Antibody Fv design against an antitoxin domain

The target is an antitoxin Xre/MbcA/ParS-like toxin-binding domain-containing protein from Gammaproteobacteria.

Target sequence (residues cited without a prefix): MQLNPKRADATQVVNKATLKAAQYLQLTQKELSQIVGVSTPQVSRLFNSGTLCINQNTKEWECALLFLRLIRSLEGIVGEDPHQAREWLYSYNHHLAEKPIEMIKNIPGLNEVVSYLDAMRGQG

Starting Fv (heavy chain H: and light chain L:, each numbered sequentially): VH: QVQLKESGPGLVAPSQSLSITCTVSGFSLTSSSVSWIRQPPGKGLEWLGVILPLGRTLYNSAFLSRLSISKDNSKSQVFLKMNSLQTDDTAIYYCVRFGSLRLDVWGAGTTVTVSS VL: DVLMTQTPLSLPVSLGDQASISCRSSQSLLRNNFPTFLEWYLQKPGQSPQLLIYKVSNRFSGVPDRFSGSGSGTDFTLKINRVEAEDLGLYYCFQSSHSPFTFGGGTKLEIK

This is the structural model for those sequences.
Amino acid sequence: MQLNPKRADATQVVNKATLKAAQYLQLTQKELSQIVGVSTPQVSRLFNSGTLCINQNTKEWECALLFLRLIRSLEGIVGEDPHQAREWLYSYNHHLAEKPIEMIKNIPGLNEVVSYLDAMRGQG
Amino acid sequence: QVQLKESGPGLVAPSQSLSITCTVSGFSLTSSSVSWIRQPPGKGLEWLGVILPLGRTLYNSAFLSRLSISKDNSKSQVFLKMNSLQTDDTAIYYCVRFGSLRLDVWGAGTTVTVSS
Amino acid sequence: DVLMTQTPLSLPVSLGDQASISCRSSQSLLRNNFPTFLEWYLQKPGQSPQLLIYKVSNRFSGVPDRFSGSGSGTDFTLKINRVEAEDLGLYYCFQSSHSPFTFGGGTKLEIK
């Protein structure tokens, strides 16, 4: 008897997608920890054993969703090219007056970068 | 409706400082950038700088040493300060919403005359 | 800094004519797969500027379809099909692809 397969599926999907996005961008575990707001040991367990560390209805969940939205928007601009995506993330951005990688380590900055990328795609 | 309104001193003596306040309504300074632009008499538009939602600023390099842009989100106000004014700083000064990377809503402008 | 050169400086027309205004940048505004941030603004007599075209060719809300923008790299054009009296004024191009952001020098659209 399944106990709530839709909730369990969403949690697994978000954790797995977040892991894949971090690997795609070659983020350090420390960087992912700072972006999503989970501890470095939790990130390490996600990477090594698949232990889920991002739970629904938490700040970490909202950060993960925003991070995944960032990646989708960025890929829409540069294509599926992890080198270009990473280069953009780590380079000083004249529209943001900062490096995106530094901005996305807190909720206000993460929101600003997502909004910027949405505007870049012409979502008007 | 989205509006921006500049309030400035009108007349300023050379070598003095300019202070202009832009009061905004209909949008939040925490979600949209505001740019400052000026137009000298009989001349074109000149971009001065921008303040971003989180308070970071970008400046036109020609003004970097004497221009400061700041804001108070709770009062919905953006401030322009320019030091060491000269007569060629006489212009209409606009504050403009820089929304979605475009100058989409303009204030009416305030005229500043720099004269002895 | 990116210099934006507009031509002509003055463009006399009759109502109903087609008008074409050129804007050329001193550096390419292409940034790989990123959009080109090139806009056109109209300043009617006695008014503040208003946005017409953004990202080279997109009409801003409420702008009539007789306005069209085109171009890439260093060369950009604003076209006005069948000029109306309300179209008269000063036209500016603006780039925000490179810092500092810069305006063109302006083109005055006026009646012959």
């Amino acid at each position: 008897m399944q106990l709530n397969p839709k909730r369990a599926d969403a949690t697994q999907v978000v954790n797995k997608a977040t892991l894949k996005a971090a690997q795609y961008l070659q983020l350090t575990q420390k960087e992912l920890s700072q972006i999503v707001g989970v501890s470095t040991p939790q990130v390490s367990r996600l990477f090594n054993s698949g232990t889920l560390c991002i739970n629904q209805n938490t700040k970490e969940w909202e950060c993960a969703l925003l991070f995944l939205r960032l990646i989708r928007s960025l890929e829409g601009i540069v294509g599926e090219d992890p080198h270009q995506a990473r280069e953009w993330l780590y380079s000083y951005n004249h529209h943001l007056a900062e490096k995106p990688i530094e901005m996305i380590k807190n909720i206000p900055g993460l929101n600003e970068v997502v909004s910027y990328l949405d505007a870049m795609r012409g979502q008007g | 409706q989205v509006q921006l309104k500049e309030s400035g001193p009108g007349l300023v003596a050379p070598s003095q400082s300019l202070s202009i306040t832009c009061t905004v309504s209909g949008f939040s300074l925490t979600s949209s950038s505001v740019s400052w632009i000026r137009q000298p008499p009989g001349k074109g538009l000149e971009w001065l700088g921008v303040i971003l939602p989180l308070g970071r600023t970008l400046y036109n390099s020609a003004f970097l040493s004497r221009l400061s842009i700041s804001k108070d989100n709770s009062k919905s106000q953006v401030f322009l300060k320019m030091n060491s004014l000269q007569t060629d700083d006489t212009a209409i000064y606009y504050c403009v919403r820089f929304g979605s990377l475009r100058l989409d809503v303009w204030g009416a402008g305030t005229t500043v005359t720099v004269s002895s | 800094d990116v210099l934006m050169t507009q031509t002509p400086l003055s463009l006399p027309v009759s109502l109903g004519d087609q008008a074409s205004i050129s804007c050329r940048s001193s550096q390419s505004l292409l940034r790989n797969n990123f959009p080109t941030f090139l806009e056109w603004y109209l300043q009617k007599p006695g008014q503040s500027p208003q946005l017409l075209i953004y990202k080279v060719s997109n009409r801003f809300s409420g702008v009539p379809d007789r306005f069209s923008g085109s171009g890439s790299g260093t060369d950009f054009t604003l076209k006005i099909n069948r000029v109306e009296a309300e179209d008269l004024g000063l036209y500016y191009c603006f780039q925000s692809s490179h810092s500092p952001f810069t305006f063109g020098g302006g083109t005055k659209l006026e009646i012959k």

All structures and outcomes here come from a structure prediction model, and real binding may differ.

Trial 1 makes H:P53Y in CDR-H2, and predicted affinity decreases sharply. The proline rests against E112 on a target helix, whereas the tyrosine variant cannot be placed reliably on the target. The larger ring may not fit, or the loop may depend on proline's rigidity. The starting design remains the baseline.

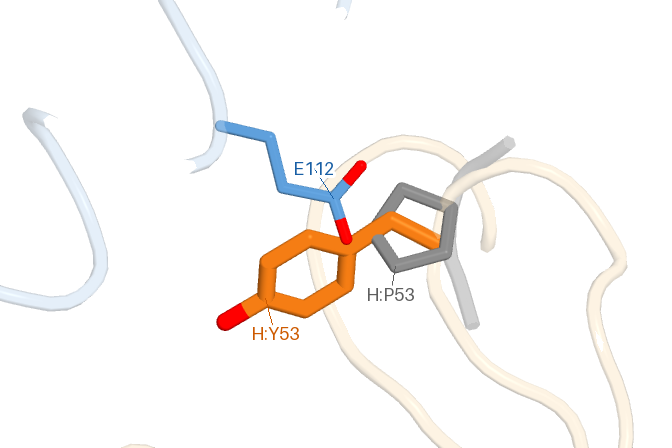
H:P53Y near target E112, with the old side chain in gray, the new one in orange and target residues in blue. Dashes in these pictures mark polar contacts in a single prediction; the text counts only contacts that most of the models share.

Trial 2, H:L101V in CDR-H3, brings a large decrease in predicted affinity. The leucine touches both the target's loop histidine H95 and its helical Y116. Valine is shorter and branches closer to the backbone, so it probably cannot span the two, though the model gives no dependable complex to confirm this.

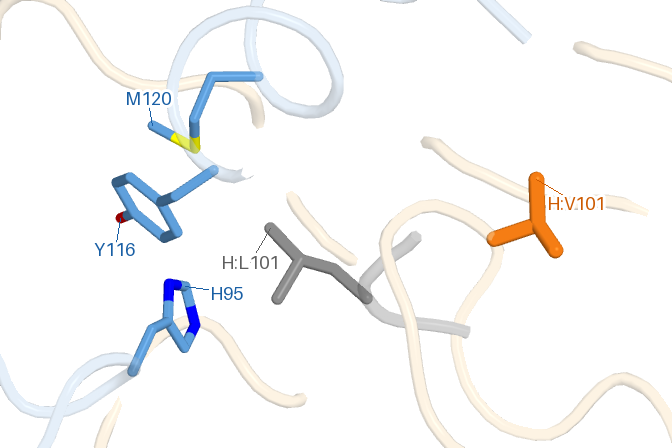
H:L101V laid onto the earlier design's pose, with target H95, Y116 and M120.

With H:L52D in CDR-H2, trial 3 sees predicted affinity decrease steeply. The leucine lies against target loop residues L96 and A97, and with aspartate the binding mode becomes uncertain. A plausible cause is the cost of burying a negative charge beside these nonpolar residues, with the acidic E112 nearby.

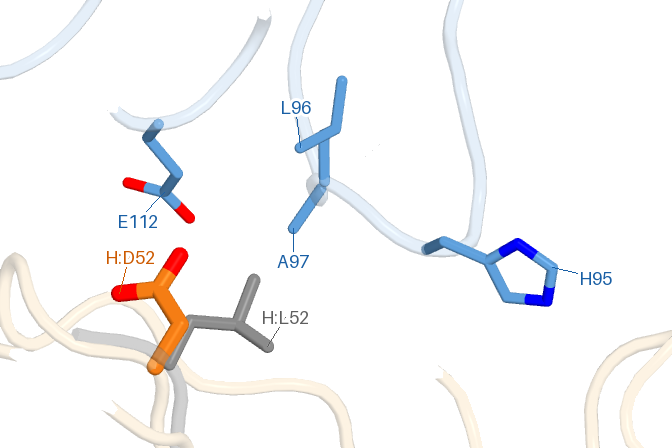
H:L52D superimposed on the earlier design's pose, with target H95, L96, A97 and E112.

Trial 4 introduces H:S100N in CDR-H3 and leaves predicted affinity about the same. Serine and asparagine both only graze target A119. Elsewhere L:N33 gains a hydrogen bond to Q84, without evident benefit, and the mutation is not kept.

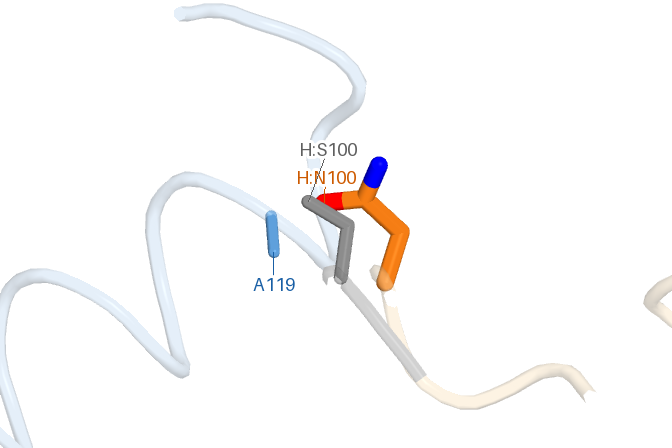
H:S100N beside target A119.

In trial 5, H:L52W, predicted affinity decreases greatly. No well-defined complex replaces the one in which leucine meets L96 and A97. Tryptophan is hydrophobic too, so its bulk is the likelier problem this close to the target loop.

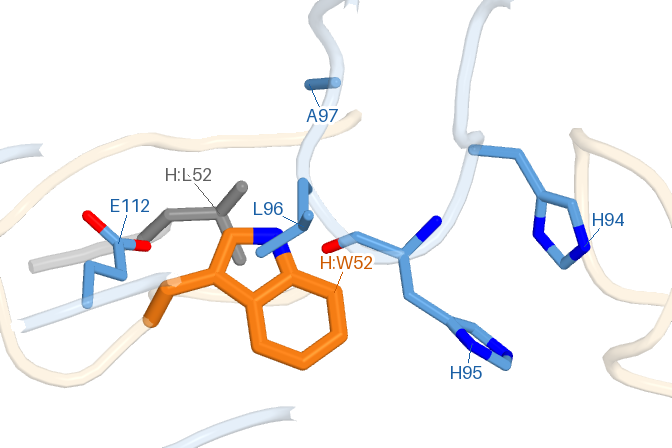
H:L52W among target H94, H95, L96, A97 and E112.

Trial 6 places L:P35M in CDR-L1, with little change in predicted affinity. Methionine keeps proline's contact with target M120 and extends to I77, both nonpolar helix residues. L:R31 also comes against H94, and new hydrogen bonds join L:S96 to H95 and the L:S99 backbone to H94. The contacts do not explain why these additions bring no gain, and proline stays.

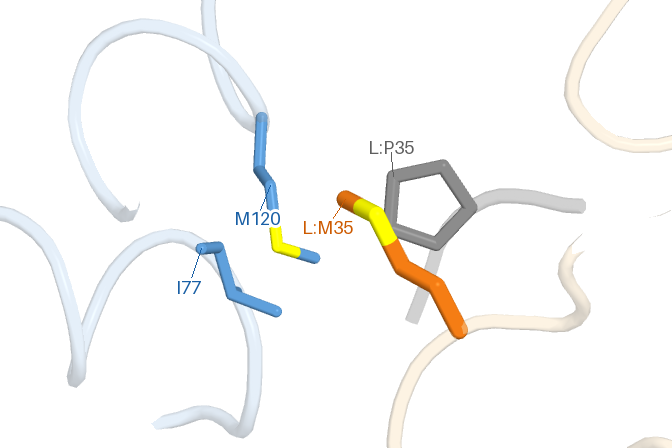
L:P35M with target I77 and M120.

Trial 7, H:L58Y in CDR-H2, decreases predicted affinity by a wide margin. The leucine sits against A97, while the tyrosine variant has no trustworthy placement. A long, rigid aromatic side chain may crowd this part of the target loop.

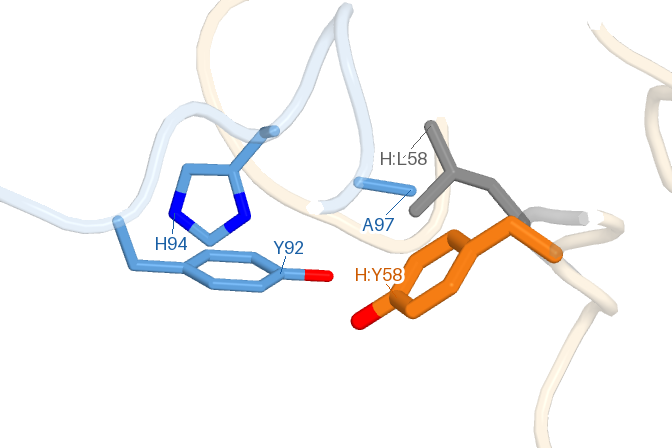
H:L58Y near target Y92, H94 and A97.

Trial 8 makes H:L52T, and predicted affinity increases. Where leucine presses against L96 and A97, threonine only brushes those two, H95 and E112. Around it, H:L58 shifts from A97 to H94, H:F98 meets H95, and L:N33 hydrogen-bonds to Q84. A small, neutral residue may let its neighbors settle against the target, which would also fit the losses with charged aspartate and bulky tryptophan. H:L52T enters the baseline.

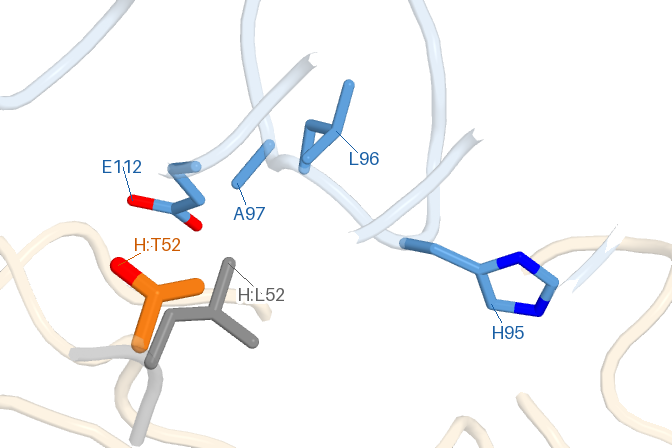
H:L52T with target H95, L96, A97 and E112.

Adding H:L58N in trial 9 increases predicted affinity over that baseline. Leucine merely leans on H94, whereas asparagine forms a hydrogen bond to its backbone. A compact amide seems well matched to an accessible loop backbone where tyrosine may be too large, although tyrosine was tried before H:L52T. In the light chain, L:N32 gains contact with Q84, and L:N33 hydrogen-bonds to the V78 backbone. The baseline becomes H:L52T/H:L58N.

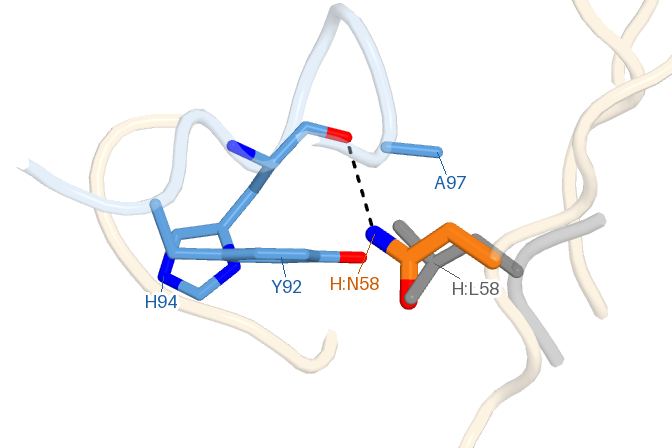
H:L58N near target Y92, H94 and A97.

In trial 10, H:R56F in CDR-H2, predicted affinity holds roughly steady. Phenylalanine retains arginine's contacts with A97 and E98 and also reaches M103. The added nonpolar contact may be offset by losing a positive charge beside E98. Arginine is retained.

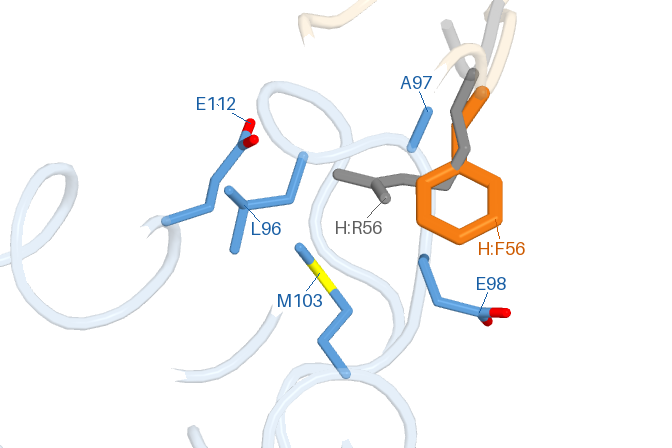
H:R56F with target L96, A97, E98, M103 and E112.

Trial 11, L:R31T in CDR-L1, makes no appreciable difference to predicted affinity. Neither residue touches the target consistently, which probably explains why length and charge matter little here. The baseline stands.

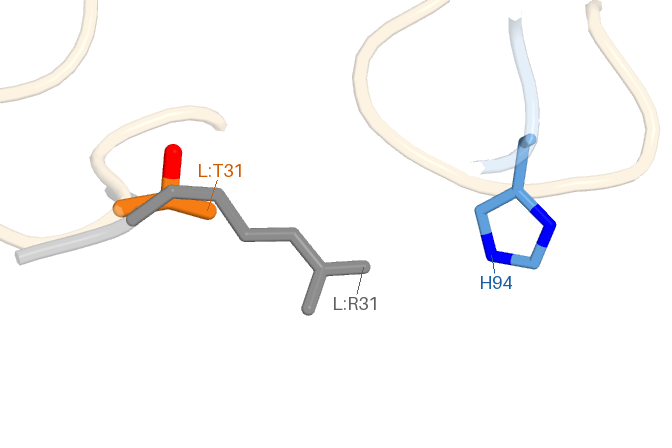
L:R31T and target H94.

With H:S100L in trial 12, predicted affinity is essentially unchanged. Serine's glancing contact with A119 gives way to leucine resting on G124, the last residue of the target sequence. A terminal glycine is likely mobile and offers little surface to bury, and the mutation is dropped.

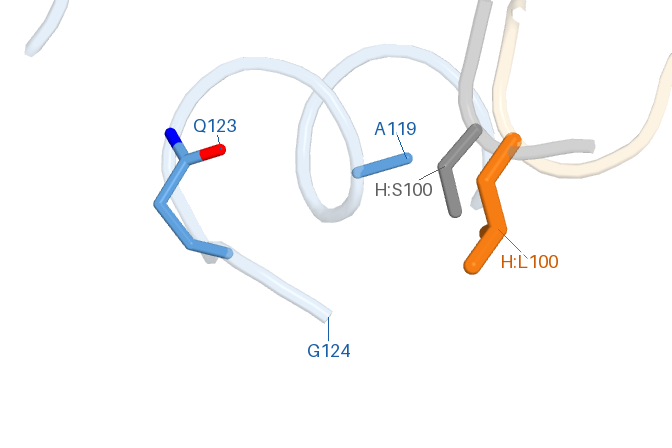
H:S100L beside target A119, Q123 and G124.

Trial 13 introduces H:F98I in CDR-H3, and predicted affinity stays about level. The phenylalanine ring lies against H95, while isoleucine makes no lasting target contact, and L:N33 also loses its packing against V78. The ring appears dispensable, perhaps because other binder residues still surround H95. The baseline keeps phenylalanine.

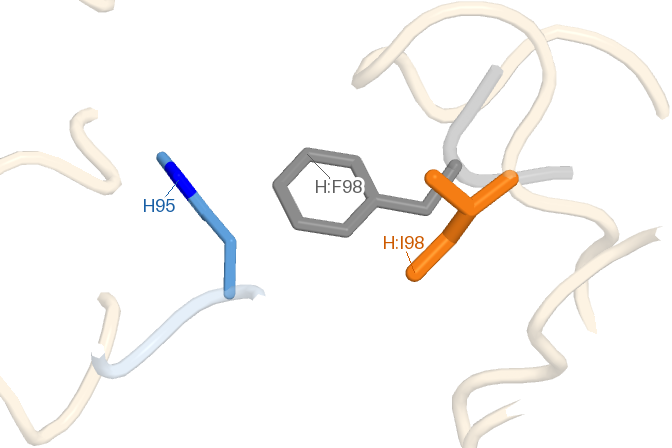
H:F98I next to target H95.

Trial 14, H:R56K, leaves predicted affinity close to the baseline's. Lysine preserves the charge and the A97 contact but no longer lies against E98. Together with the phenylalanine result, this suggests that several side chains able to reach A97 can serve here. Lysine is not carried forward.

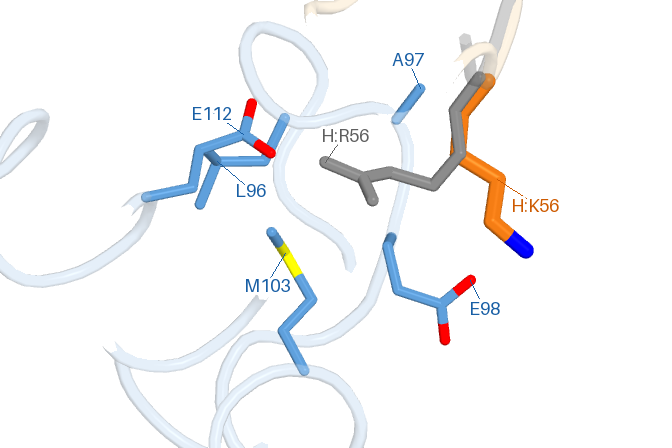
H:R56K with target L96, A97, E98, M103 and E112.

Trial 15 makes L:N32M in CDR-L1, and predicted affinity scarcely moves. Methionine trades asparagine's contact with Q84 for E87 and W88, while L:N33 stops packing against V78. The gains and losses may simply cancel, and the baseline is unchanged.

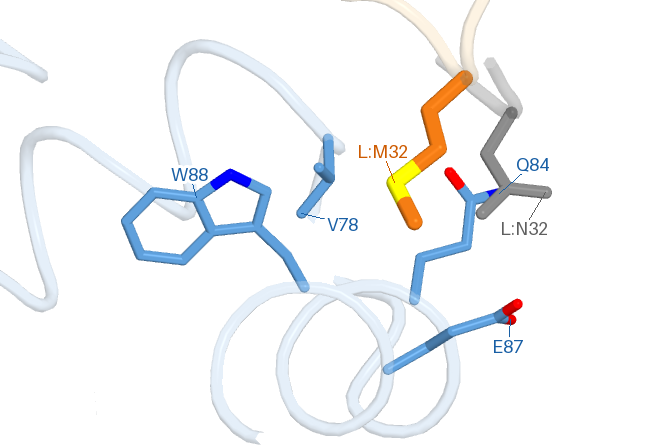
L:N32M among target V78, Q84, E87 and W88.

In trial 16, L:N32P, predicted affinity increases. Asparagine touches Q84, but proline has no persistent target contact. L:N33 also loses its hydrogen bond to the V78 backbone, and L:F34 loses contact with I77 and V78. These changes do not explain the gain. Proline may restrain CDR-L1 in a favorable shape, as neither asparagine nor methionine would. The mutation is kept.

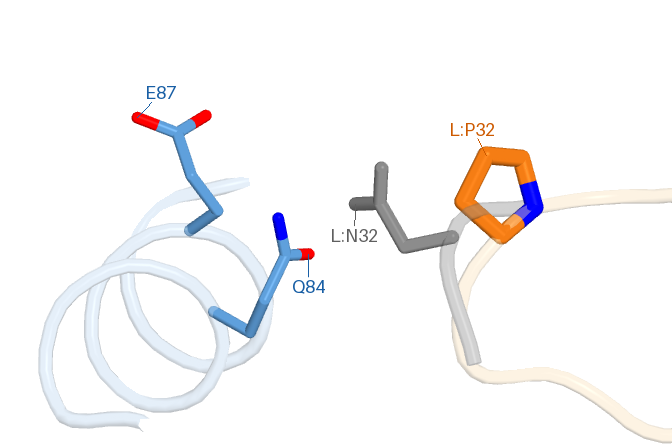
L:N32P near target Q84 and E87.

The best design is H:L52T/H:L58N/L:N32P. It shows a large increase in predicted affinity over the start, and its interface is modelled with confidence.

Final Fv: VH: QVQLKESGPGLVAPSQSLSITCTVSGFSLTSSSVSWIRQPPGKGLEWLGVITPLGRTNYNSAFLSRLSISKDNSKSQVFLKMNSLQTDDTAIYYCVRFGSLRLDVWGAGTTVTVSS VL: DVLMTQTPLSLPVSLGDQASISCRSSQSLLRPNFPTFLEWYLQKPGQSPQLLIYKVSNRFSGVPDRFSGSGSGTDFTLKINRVEAEDLGLYYCFQSSHSPFTFGGGTKLEIK

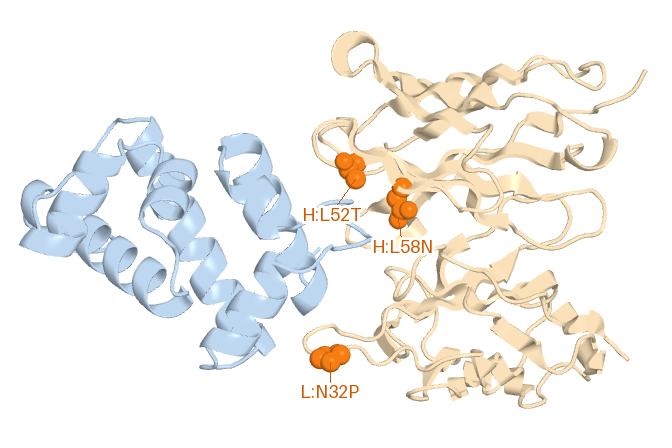
The final complex, with the target in pale blue, the binder in pale orange and side chains that differ from the start as orange spheres.

The predictions favor a binder that encloses target loop residues H94 and H95 while covering the neighboring helices with nonpolar side chains. H:F98, H:L101, L:F37 and L:F101 surround H95, L:S96 hydrogen-bonds to it, and L:S99 and L:F101 touch H94. H:L101 also reaches Y116, A119 and M120, and appears to need leucine's length. Beside the loop, the preferred choices are a small neutral residue, threonine, at H:52 and a compact hydrogen-bonding one, asparagine, at H:58.

On the helices, H:P53 and H:L54 cover E112, L:F34 meets W88, Y116 and M120, L:N33 hydrogen-bonds to Q84, and L:K55 hydrogen-bonds to the backbone of A119 and M120. Of these, only H:P53 is tested by mutation. Proline is favored at L:32, possibly for loop shape. H:R56 forms a salt bridge with E98 in the final model, yet that position tolerates the substitutions tried, as do H:98, H:100, L:31 and L:35.

The predictions argue against large aromatics at H:52, H:53 and H:58, a negative charge at H:52, and shortening H:L101 to valine. They favor a close, uncrowded fit around the target loop over extra contacts at the edge of the interface.